A minibinder against PdxT

The starting design is a 69-residue minibinder that rests its second and third helices against pyridoxal 5'-phosphate synthase subunit PdxT from Arthrobacter sp. All structures and changes in binding described here are computed, and none is confirmed by measurement.

Target sequence: MTNPPSTDYSRAGAGLRIGVLALQGDFREHLRAAEATGATGIGIRRPSELDGIDGLIIPGGESTAIDKLARAFELADPLRKLIAEGLPVYGSCAGMILLADEIADPATDLAGNPQQTFGGLDITVRRNAFGRQRESFEIDLEFKGLGFSDTGSGVAPVHAVFIRGPWVERVGPGVEVLAQVEPADPAHASHAAALQGTARIVAVRSGHLLATSFHPEVTGEKRVHELFIRMIRGEA

Starting design: QFDISGLPPLLKRLYRRFTRLMQEYADTGGDPDVEYDIYDVIRQIVNNIKDNGSPVYKQFMRRLHAFLR

Folding the sequences together gives this model.
């Protein structure tokens, strides 16, 4: 019995400095995921920590809290600038929301101000897409761009964990859809009702920007972070 | 140092804790565990403010920006 050859994940990020926005949410898990590739993981909580990063991960968490903290910590403008200048960024869950140009259902903060994003990814997201807060679900997804080779469609599905995740309602012309959740899956009746019979986009790419609605860091799914590393290196 | 007299009890506690932690940070020469607690209390203040134009919040923001530098 032999497994297919794979890239040595523990060395994929060697020599890279990968920032992880460490304001709120699952940033420790993403730091561990970056460091597991051999990259130097850098928690970002102030503007000076952005110097010299090769890529940025925006973790899952509470997107409204992260937005407020990024503005309070004077990170929002530098991040918008770096994204506009072509910094590779991966947004997971709340991070997808923060990369989106548009939010269909923006929250307001306690002062009544609407949520903002860093932008750069020509999508519209819906924040509370997959039902009630107490529900999470898991599903196997066909995810484009994670294959070992062009030997066909035999690439193993991504086992995705969704925890109150967003979905993408609209993609712009430069955005590639990488994964969708299919409608009307009886095994997942609660999310099937939320889908209203329509397949929903849950992973996208545009240039150096990658976003997923789900949390690969929770299941130990390494291929999404590996894809991001290849994007940083110009190999994907 | 903050004028907290008109604030809800939670914000009063958070501003007092922030003041104590900033003093402890100075006294310990920048203890990383104290720094961690400072970030935690900052997050709580930012997330609980309803009037971000108030004098007390503006004073807090100037302290926060100095701390970040």
């Amino acid at each position: 019995m032999t497994n297919p050859p794979s890239t040595d994940y523990s060395r994929a990020g060697a020599g890279l400095r990968i920032g992880v926005l460490a304001l709120q949410g699952d940033f420790r898990e993403h730091l561990r995921a970056a460091e597991a590739t051999g990259a130097t993981g850098i928690g970002i909580r102030r503007p000076s920590e952005l110097d010299g990063i090769d890529g940025l991960i925006i973790p899952g968490g509470e997107s409204t809290a992260i937005d407020k903290l990024a503005r309070a910590f004077e990170l929002a403008d530098p991040l918008r600038k770096l994204i506009a200048e072509g910094l590779p960024v991966y947004g997971s869950c709340a991070g997808m929301i923060l990369l989106a140009d548009e939010i269909a259902d923006p929250a307001t903060d306690l002062a009544g101000n609407p949520q903002q994003t860093f932008g750069g990814l020509d999508i519209t997201v819906r924040r509370n897409a997959f039902g009630r807060q107490r529900e999470s679900f898991e599903i196997d997804l066909e995810f484009k761009g994670l294959g070992f080779s062009d030997t066909g469609s035999g690439v193993a599905p991504v086992h995705a964990v969704f925890i109150r995740g967003p979905w993408v309602e609209r993609v712009g012309p430069g955005v590639e859809v990488l994964a969708q959740v299919e409608p009307a899956d009886p095994a997942h009746a609660s999310h099937a009702a939320a889908l209203q019979g329509t397949a929903r986009i849950v992973a996208v790419r545009s240039g150096h920007l990658l976003a997923t609605s789900f949390h690969p860091e929770v299941t130990g799914e390494k291929r999404v972070h590996e894809l991001f590393i290849r994007m940083i290196r110009g190999e994907a | 140092q903050f004028d907290i007299s008109g604030l809800p009890p939670l914000l009063k506690r958070l501003y007092r804790r922030f003041t104590r932690l900033m003093q402890e940070y100075a006294d310990t020469g920048g203890d990383p565990d104290v720094e961690y607690d400072i970030y935690d209390v900052i997050r709580q203040i930012v997330n609980n403010i309803k009037d971000n134009g108030s004098p007390v919040y503006k004073q807090f923001m100037r302290r926060l920006h100095a701390f970040l530098r």

The binder's Tyr39, Ile42, Leu64 and Leu68 gather around target Phe73. Nearby, binder Arg43 lies against target Leu69, and binder Val46 against target Lys68, Leu69 and Ala72. Polar links include a salt bridge from binder Glu35 to target Arg46. Each variant adds one binder mutation to the best design so far and is compared with that design.

1. Binder Tyr39 lies against target Arg45 and Phe73 and hydrogen-bonds to target Arg46. After Tyr39Phe, is the binder predicted to bind more or less avidly? More avidly, it seems, and the mutation is kept. The ring contacts all three residues, while binder Glu35 gains a salt bridge to target Arg45 and binder Arg43 a hydrogen bond to the backbone of target Ala22. Shedding the hydroxyl may let the helix settle better.

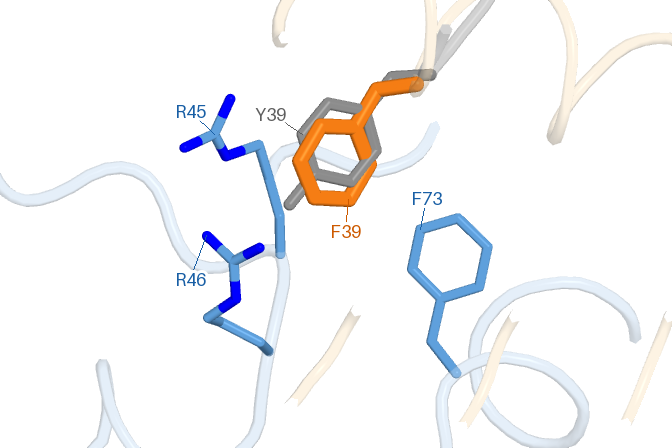
Tyr39Phe beside target Arg45, Arg46 and Phe73, with the old side chain gray, the new one orange and target residues blue. Throughout, dashed lines are the polar contacts of just the one model drawn; the discussion ignores those that don't recur across predictions.

2. Binder Phe67 only grazes target Arg46. Does Phe67Lys favour or disfavour predicted binding? It strongly disfavours it. No reliable bound arrangement emerges. With so little contact to lose, the likelier cause is that a charged side chain disturbs the binder's own packing.

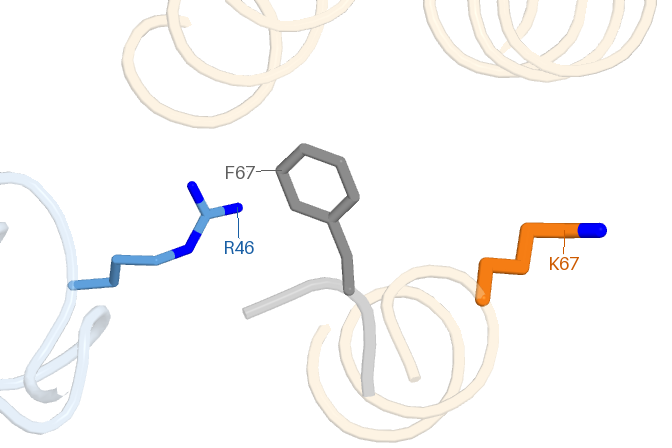
Phe67Lys laid onto the earlier design's pose, with target Arg46.

3. Binder Lys50, in a loop, brushes target Leu110 and Ala111. Is Lys50Pro expected to give the target a stronger partner? No, an equivalent one, so lysine stays. Proline rests on target Leu110, and binder Asn47 gains a backbone hydrogen bond with target Lys68. The loop apparently tolerates both stiffening and loss of the charge.

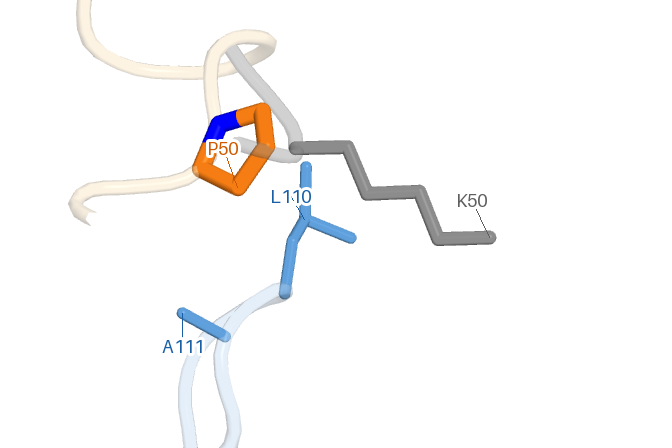
Lys50Pro with target Leu110 and Ala111.

4. Binder Ile42, in the second helix, leans on target Phe73. Does Ile42Phe make modelled binding more or less avid? Apparently neither, and it is not kept. The new ring meets the same residue, while binder Leu68 loses its backbone hydrogen bond with target Arg46. Extra hydrophobic bulk alone seems to add nothing.

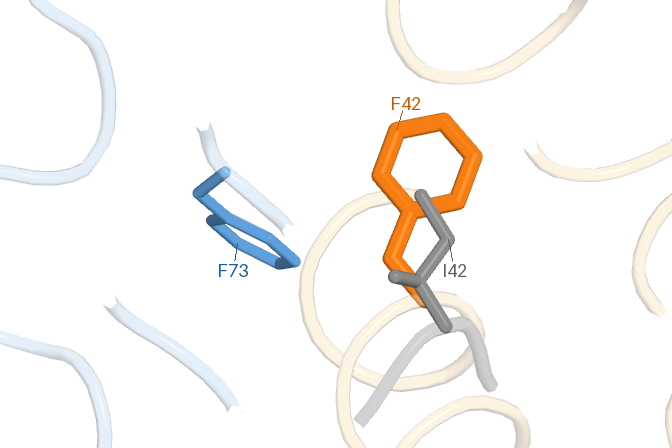
Ile42Phe with target Phe73.

5. Binder Asn52, a loop residue, makes only slight contact with target Ala111 and Asn113. Does Asn52Arg help or hinder computed binding? It hinders it greatly. The variant cannot be placed on the target with confidence. A long, charged side chain might upset the loop, but the contacts do not explain the loss.

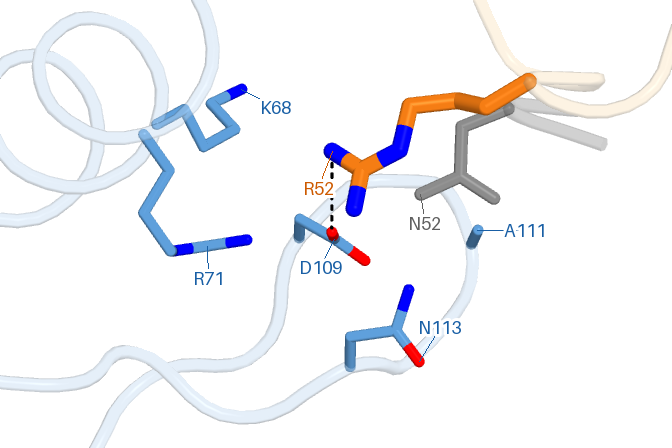
Asn52Arg with target Lys68, Arg71, Asp109, Ala111 and Asn113.

6. Binder Phe67, in the third helix, scarcely reaches target Arg46. Does Phe67Met make a stronger predicted partner? No, a far weaker one, with no dependable pose. Since a nonpolar replacement fails as lysine does, charge cannot be the whole explanation. The ring itself may support the binder's fold.

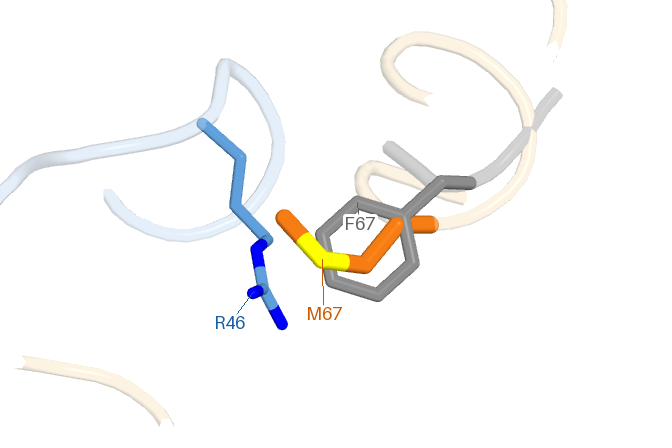
Phe67Met with target Arg46.

7. Binder Arg43 hydrogen-bonds to the target backbone at Ala22 and Leu23 and lies against target Leu23 and Leu69. After Arg43Tyr, should we expect more or less avid binding? Less avid, the prediction suggests. Tyrosine touches target Gln24, Ala65 and Leu69 but makes neither hydrogen bond. Binder Phe39 also loses its packing against target Arg46, and binder Val46 its backbone bond with target Lys68. A rigid ring probably cannot replace arginine's long reach and multiple hydrogen-bond donors.

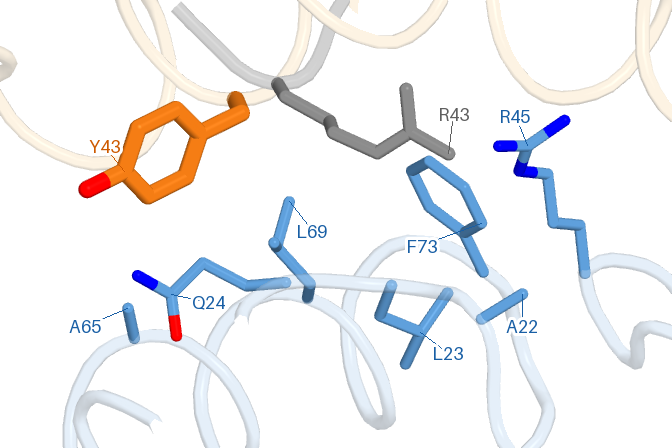
Arg43Tyr with target residues including Ala22, Leu23, Gln24, Ala65 and Leu69.

8. Binder Asn47, in the second helix, lightly touches target Ala65, Lys68, Leu69 and Leu110. Is Asn47Lys predicted to favour or disfavour binding? It disfavours binding heavily, and no convincing complex is found. A positive charge may be unwelcome beside target Lys68 and its nonpolar neighbours.

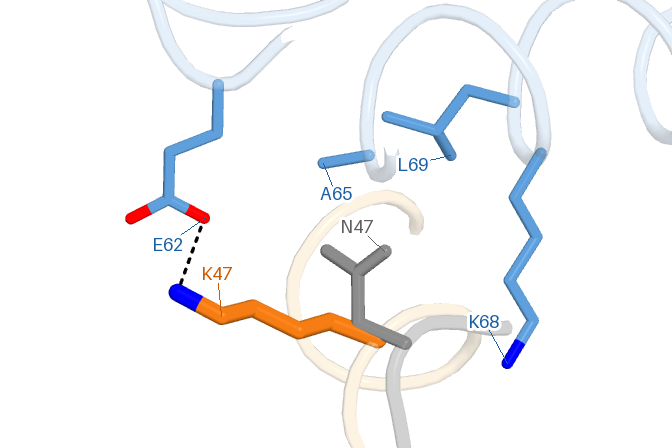
Asn47Lys with target Glu62, Ala65, Lys68 and Leu69.

9. Binder Met61, in the third helix, rests on target Ala72. Does Met61Ile give the target a stronger partner in the model? No, a comparable one, and methionine stays. The shorter isoleucine hardly reaches the alanine, which suggests that this contact contributes little.

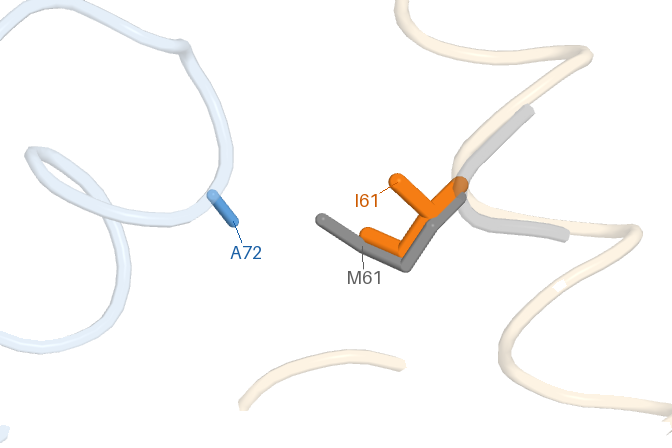
Met61Ile with target Ala72.

10. Binder Leu68 sits against target Arg46 and Phe73, sharing a backbone hydrogen bond with the arginine. After Leu68Ile, is computed binding tighter or looser? It looks unchanged, so leucine remains. Isoleucine keeps both packing contacts without the hydrogen bond, which therefore seems dispensable.

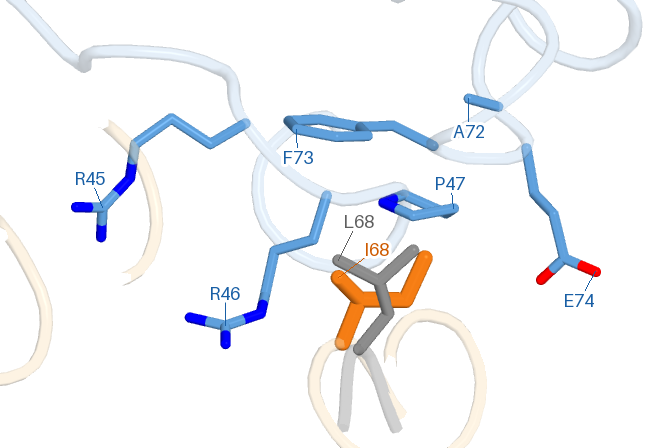
Leu68Ile with target Arg45, Arg46, Pro47, Ala72, Phe73 and Glu74.

11. Binder Phe39 contacts target Arg45, Arg46 and Phe73. Does Phe39Leu work for or against predicted binding? Strongly against it. The binder's placement becomes uncertain. Leucine is hydrophobic, but it lacks the flat aromatic face that probably suits the two arginines and the neighbouring ring.

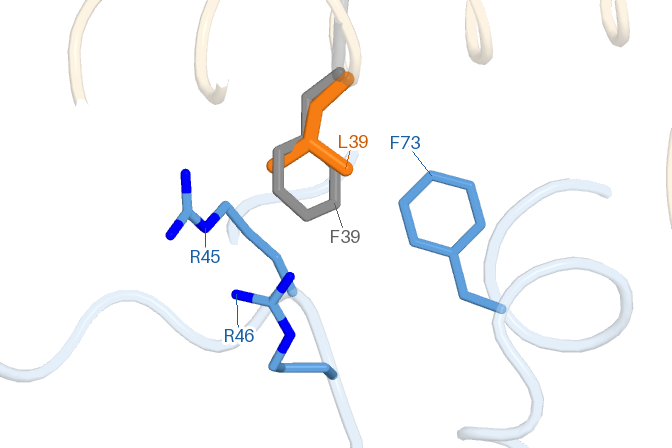
Phe39Leu laid onto the earlier design's pose, with target Arg45, Arg46 and Phe73.

12. Binder Leu68, near the end of the chain, meets target Arg46 and Phe73. Is Leu68Phe expected to make a stronger partner? No, a much weaker one, with no trustworthy pose. Given that isoleucine is tolerated, the space may fit a medium aliphatic side chain but not a bulky ring.

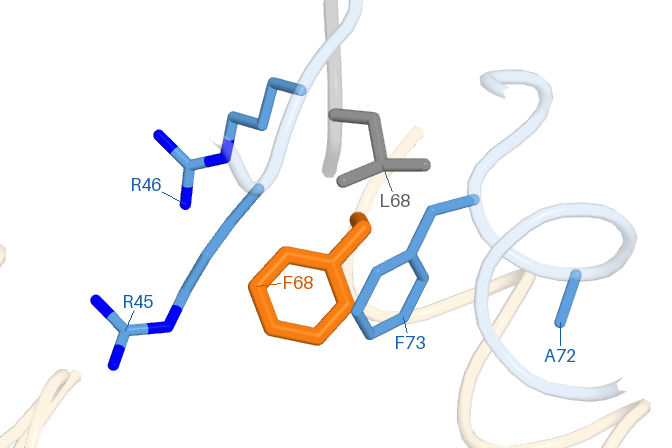
Leu68Phe with target Arg45, Arg46, Ala72 and Phe73.

13. Binder Val46 nestles among target Lys68, Leu69 and Ala72, with a backbone hydrogen bond to the lysine. After Val46Leu, does the modelled binder hold on more or less avidly? Far less avidly, it seems. No clear binding arrangement survives. The helices probably approach so closely here that a longer side chain pushes them apart.

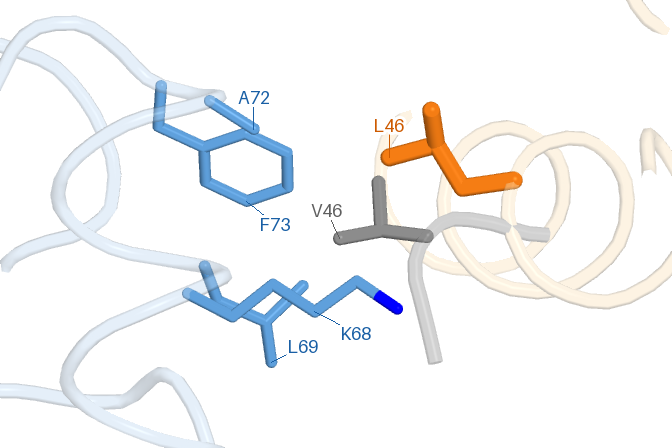
Val46Leu with target Lys68, Leu69, Ala72 and Phe73.

14. Binder Arg43 bonds to the backbone of target Ala22 and Leu23 and also contacts target Leu69. Does Arg43Gly favour or disfavour computed binding? It disfavours it. Glycine only skims the target, and the binder shifts. New contacts appear, including a salt bridge from binder Asp33 to target Arg28, but binder Glu35 and Phe39 lose their links to target Arg46, and binder Ile42 leaves target Phe73. Arginine may therefore help hold the helix in register, and glycine may also loosen the helix itself.

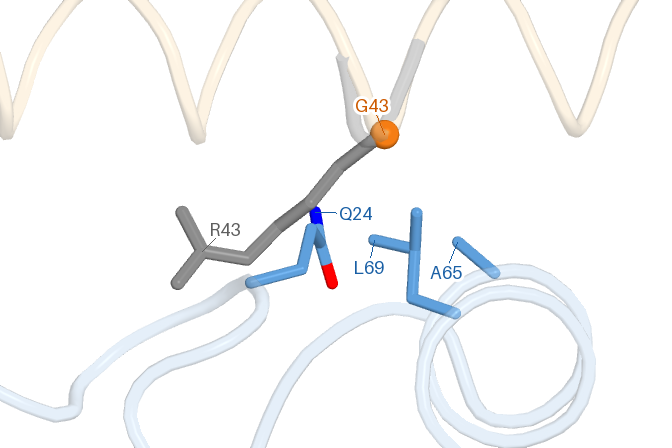
Arg43Gly with the old binder laid onto the new pose, beside target Gln24, Ala65 and Leu69.

15. The ring of binder Phe39 lies against target Arg45, Arg46 and Phe73. Does Phe39Met offer the target a stronger predicted partner? No, a far weaker one that cannot be positioned reliably. Flexible methionine fails as leucine does, reinforcing the inference that this position needs an aromatic ring.

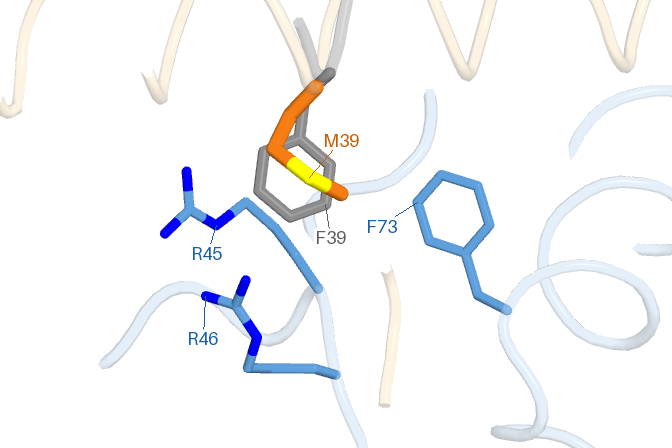
Phe39Met laid onto the earlier design's pose, with target Arg45, Arg46 and Phe73.

16. Binder Ile42 presses against target Phe73. After Ile42Met, is predicted binding more or less avid? Much more avid, it seems, and this becomes the best design so far. Methionine keeps the same contact. Binder Arg43 now also meets target Phe73, though it loses its bond to target Ala22, and binder Asn47 settles on target Leu69. An unbranched, flexible chain may fit around the target's ring in a way that neither isoleucine nor phenylalanine can.

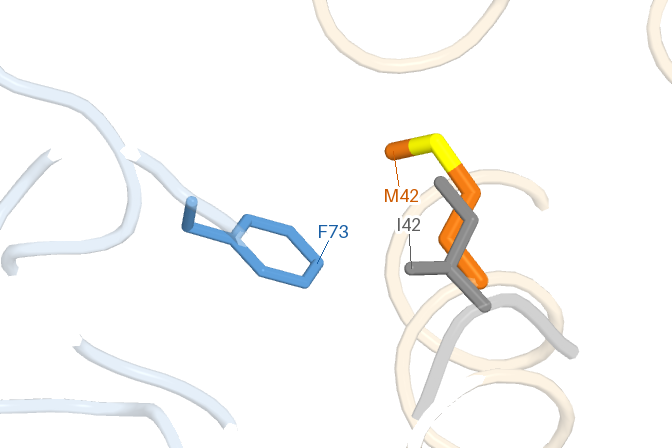
Ile42Met with target Phe73.

17. Binder Asn47 now rests on target Leu69. Is Asn47Leu expected to favour or disfavour binding? It favours binding and is kept. Leucine covers target Ala65 as well as Leu69. This nonpolar patch seems to prefer a hydrophobic side chain to a polar amide, which also fits the earlier result with lysine.

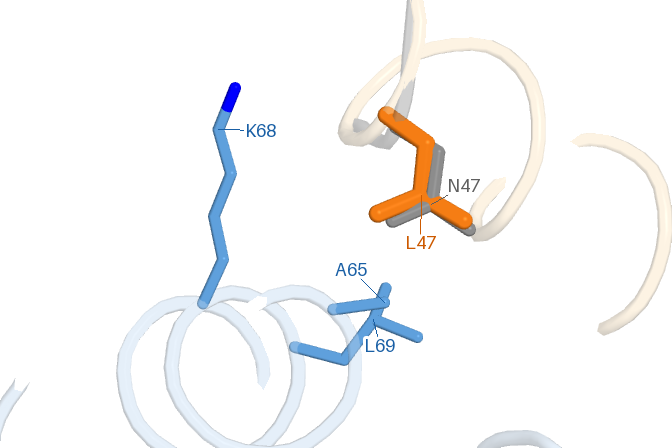
Asn47Leu with target Ala65, Lys68 and Leu69.

The best design overall combines Tyr39Phe, Ile42Met and Asn47Leu. It is predicted to bind far better than the start, and its interface is modelled with confidence.

Final design: QFDISGLPPLLKRLYRRFTRLMQEYADTGGDPDVEYDIFDVMRQIVLNIKDNGSPVYKQFMRRLHAFLR

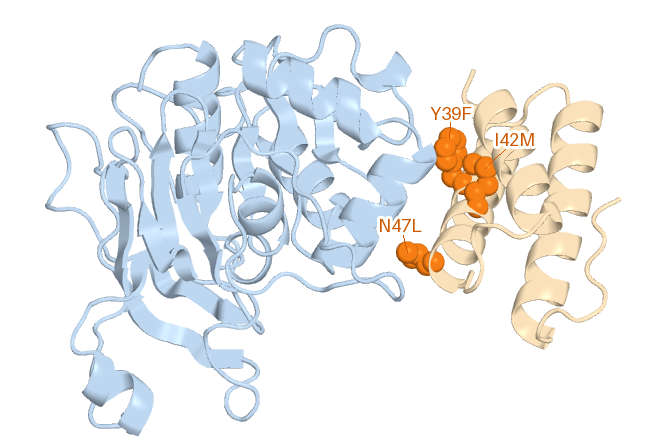
The final complex, with the target pale blue, the binder pale orange and the side chains that differ from the start as orange spheres.

The predictions favour a binder that fits closely over target Leu69, Ala72 and Phe73, with polar links around the edge. On the binder's second helix, they favour phenylalanine at 39, flexible methionine at 42, arginine at 43 to reach the target backbone, compact valine at 46 and hydrophobic leucine at 47. On the third, they favour leucine or isoleucine at 68 and retaining Phe67, perhaps for the fold. Binder Glu35 pairs with target Arg45 and Arg46, and binder Leu64 and His65 add contacts, though no variant tests these three.

In the binder, the predictions argue against removing the ring at 39 or 67, enlarging 46 or 68, replacing Arg43, and putting lysine at 47 or arginine at 52. Positions 50 and 61 appear more forgiving, on the evidence of one variant each.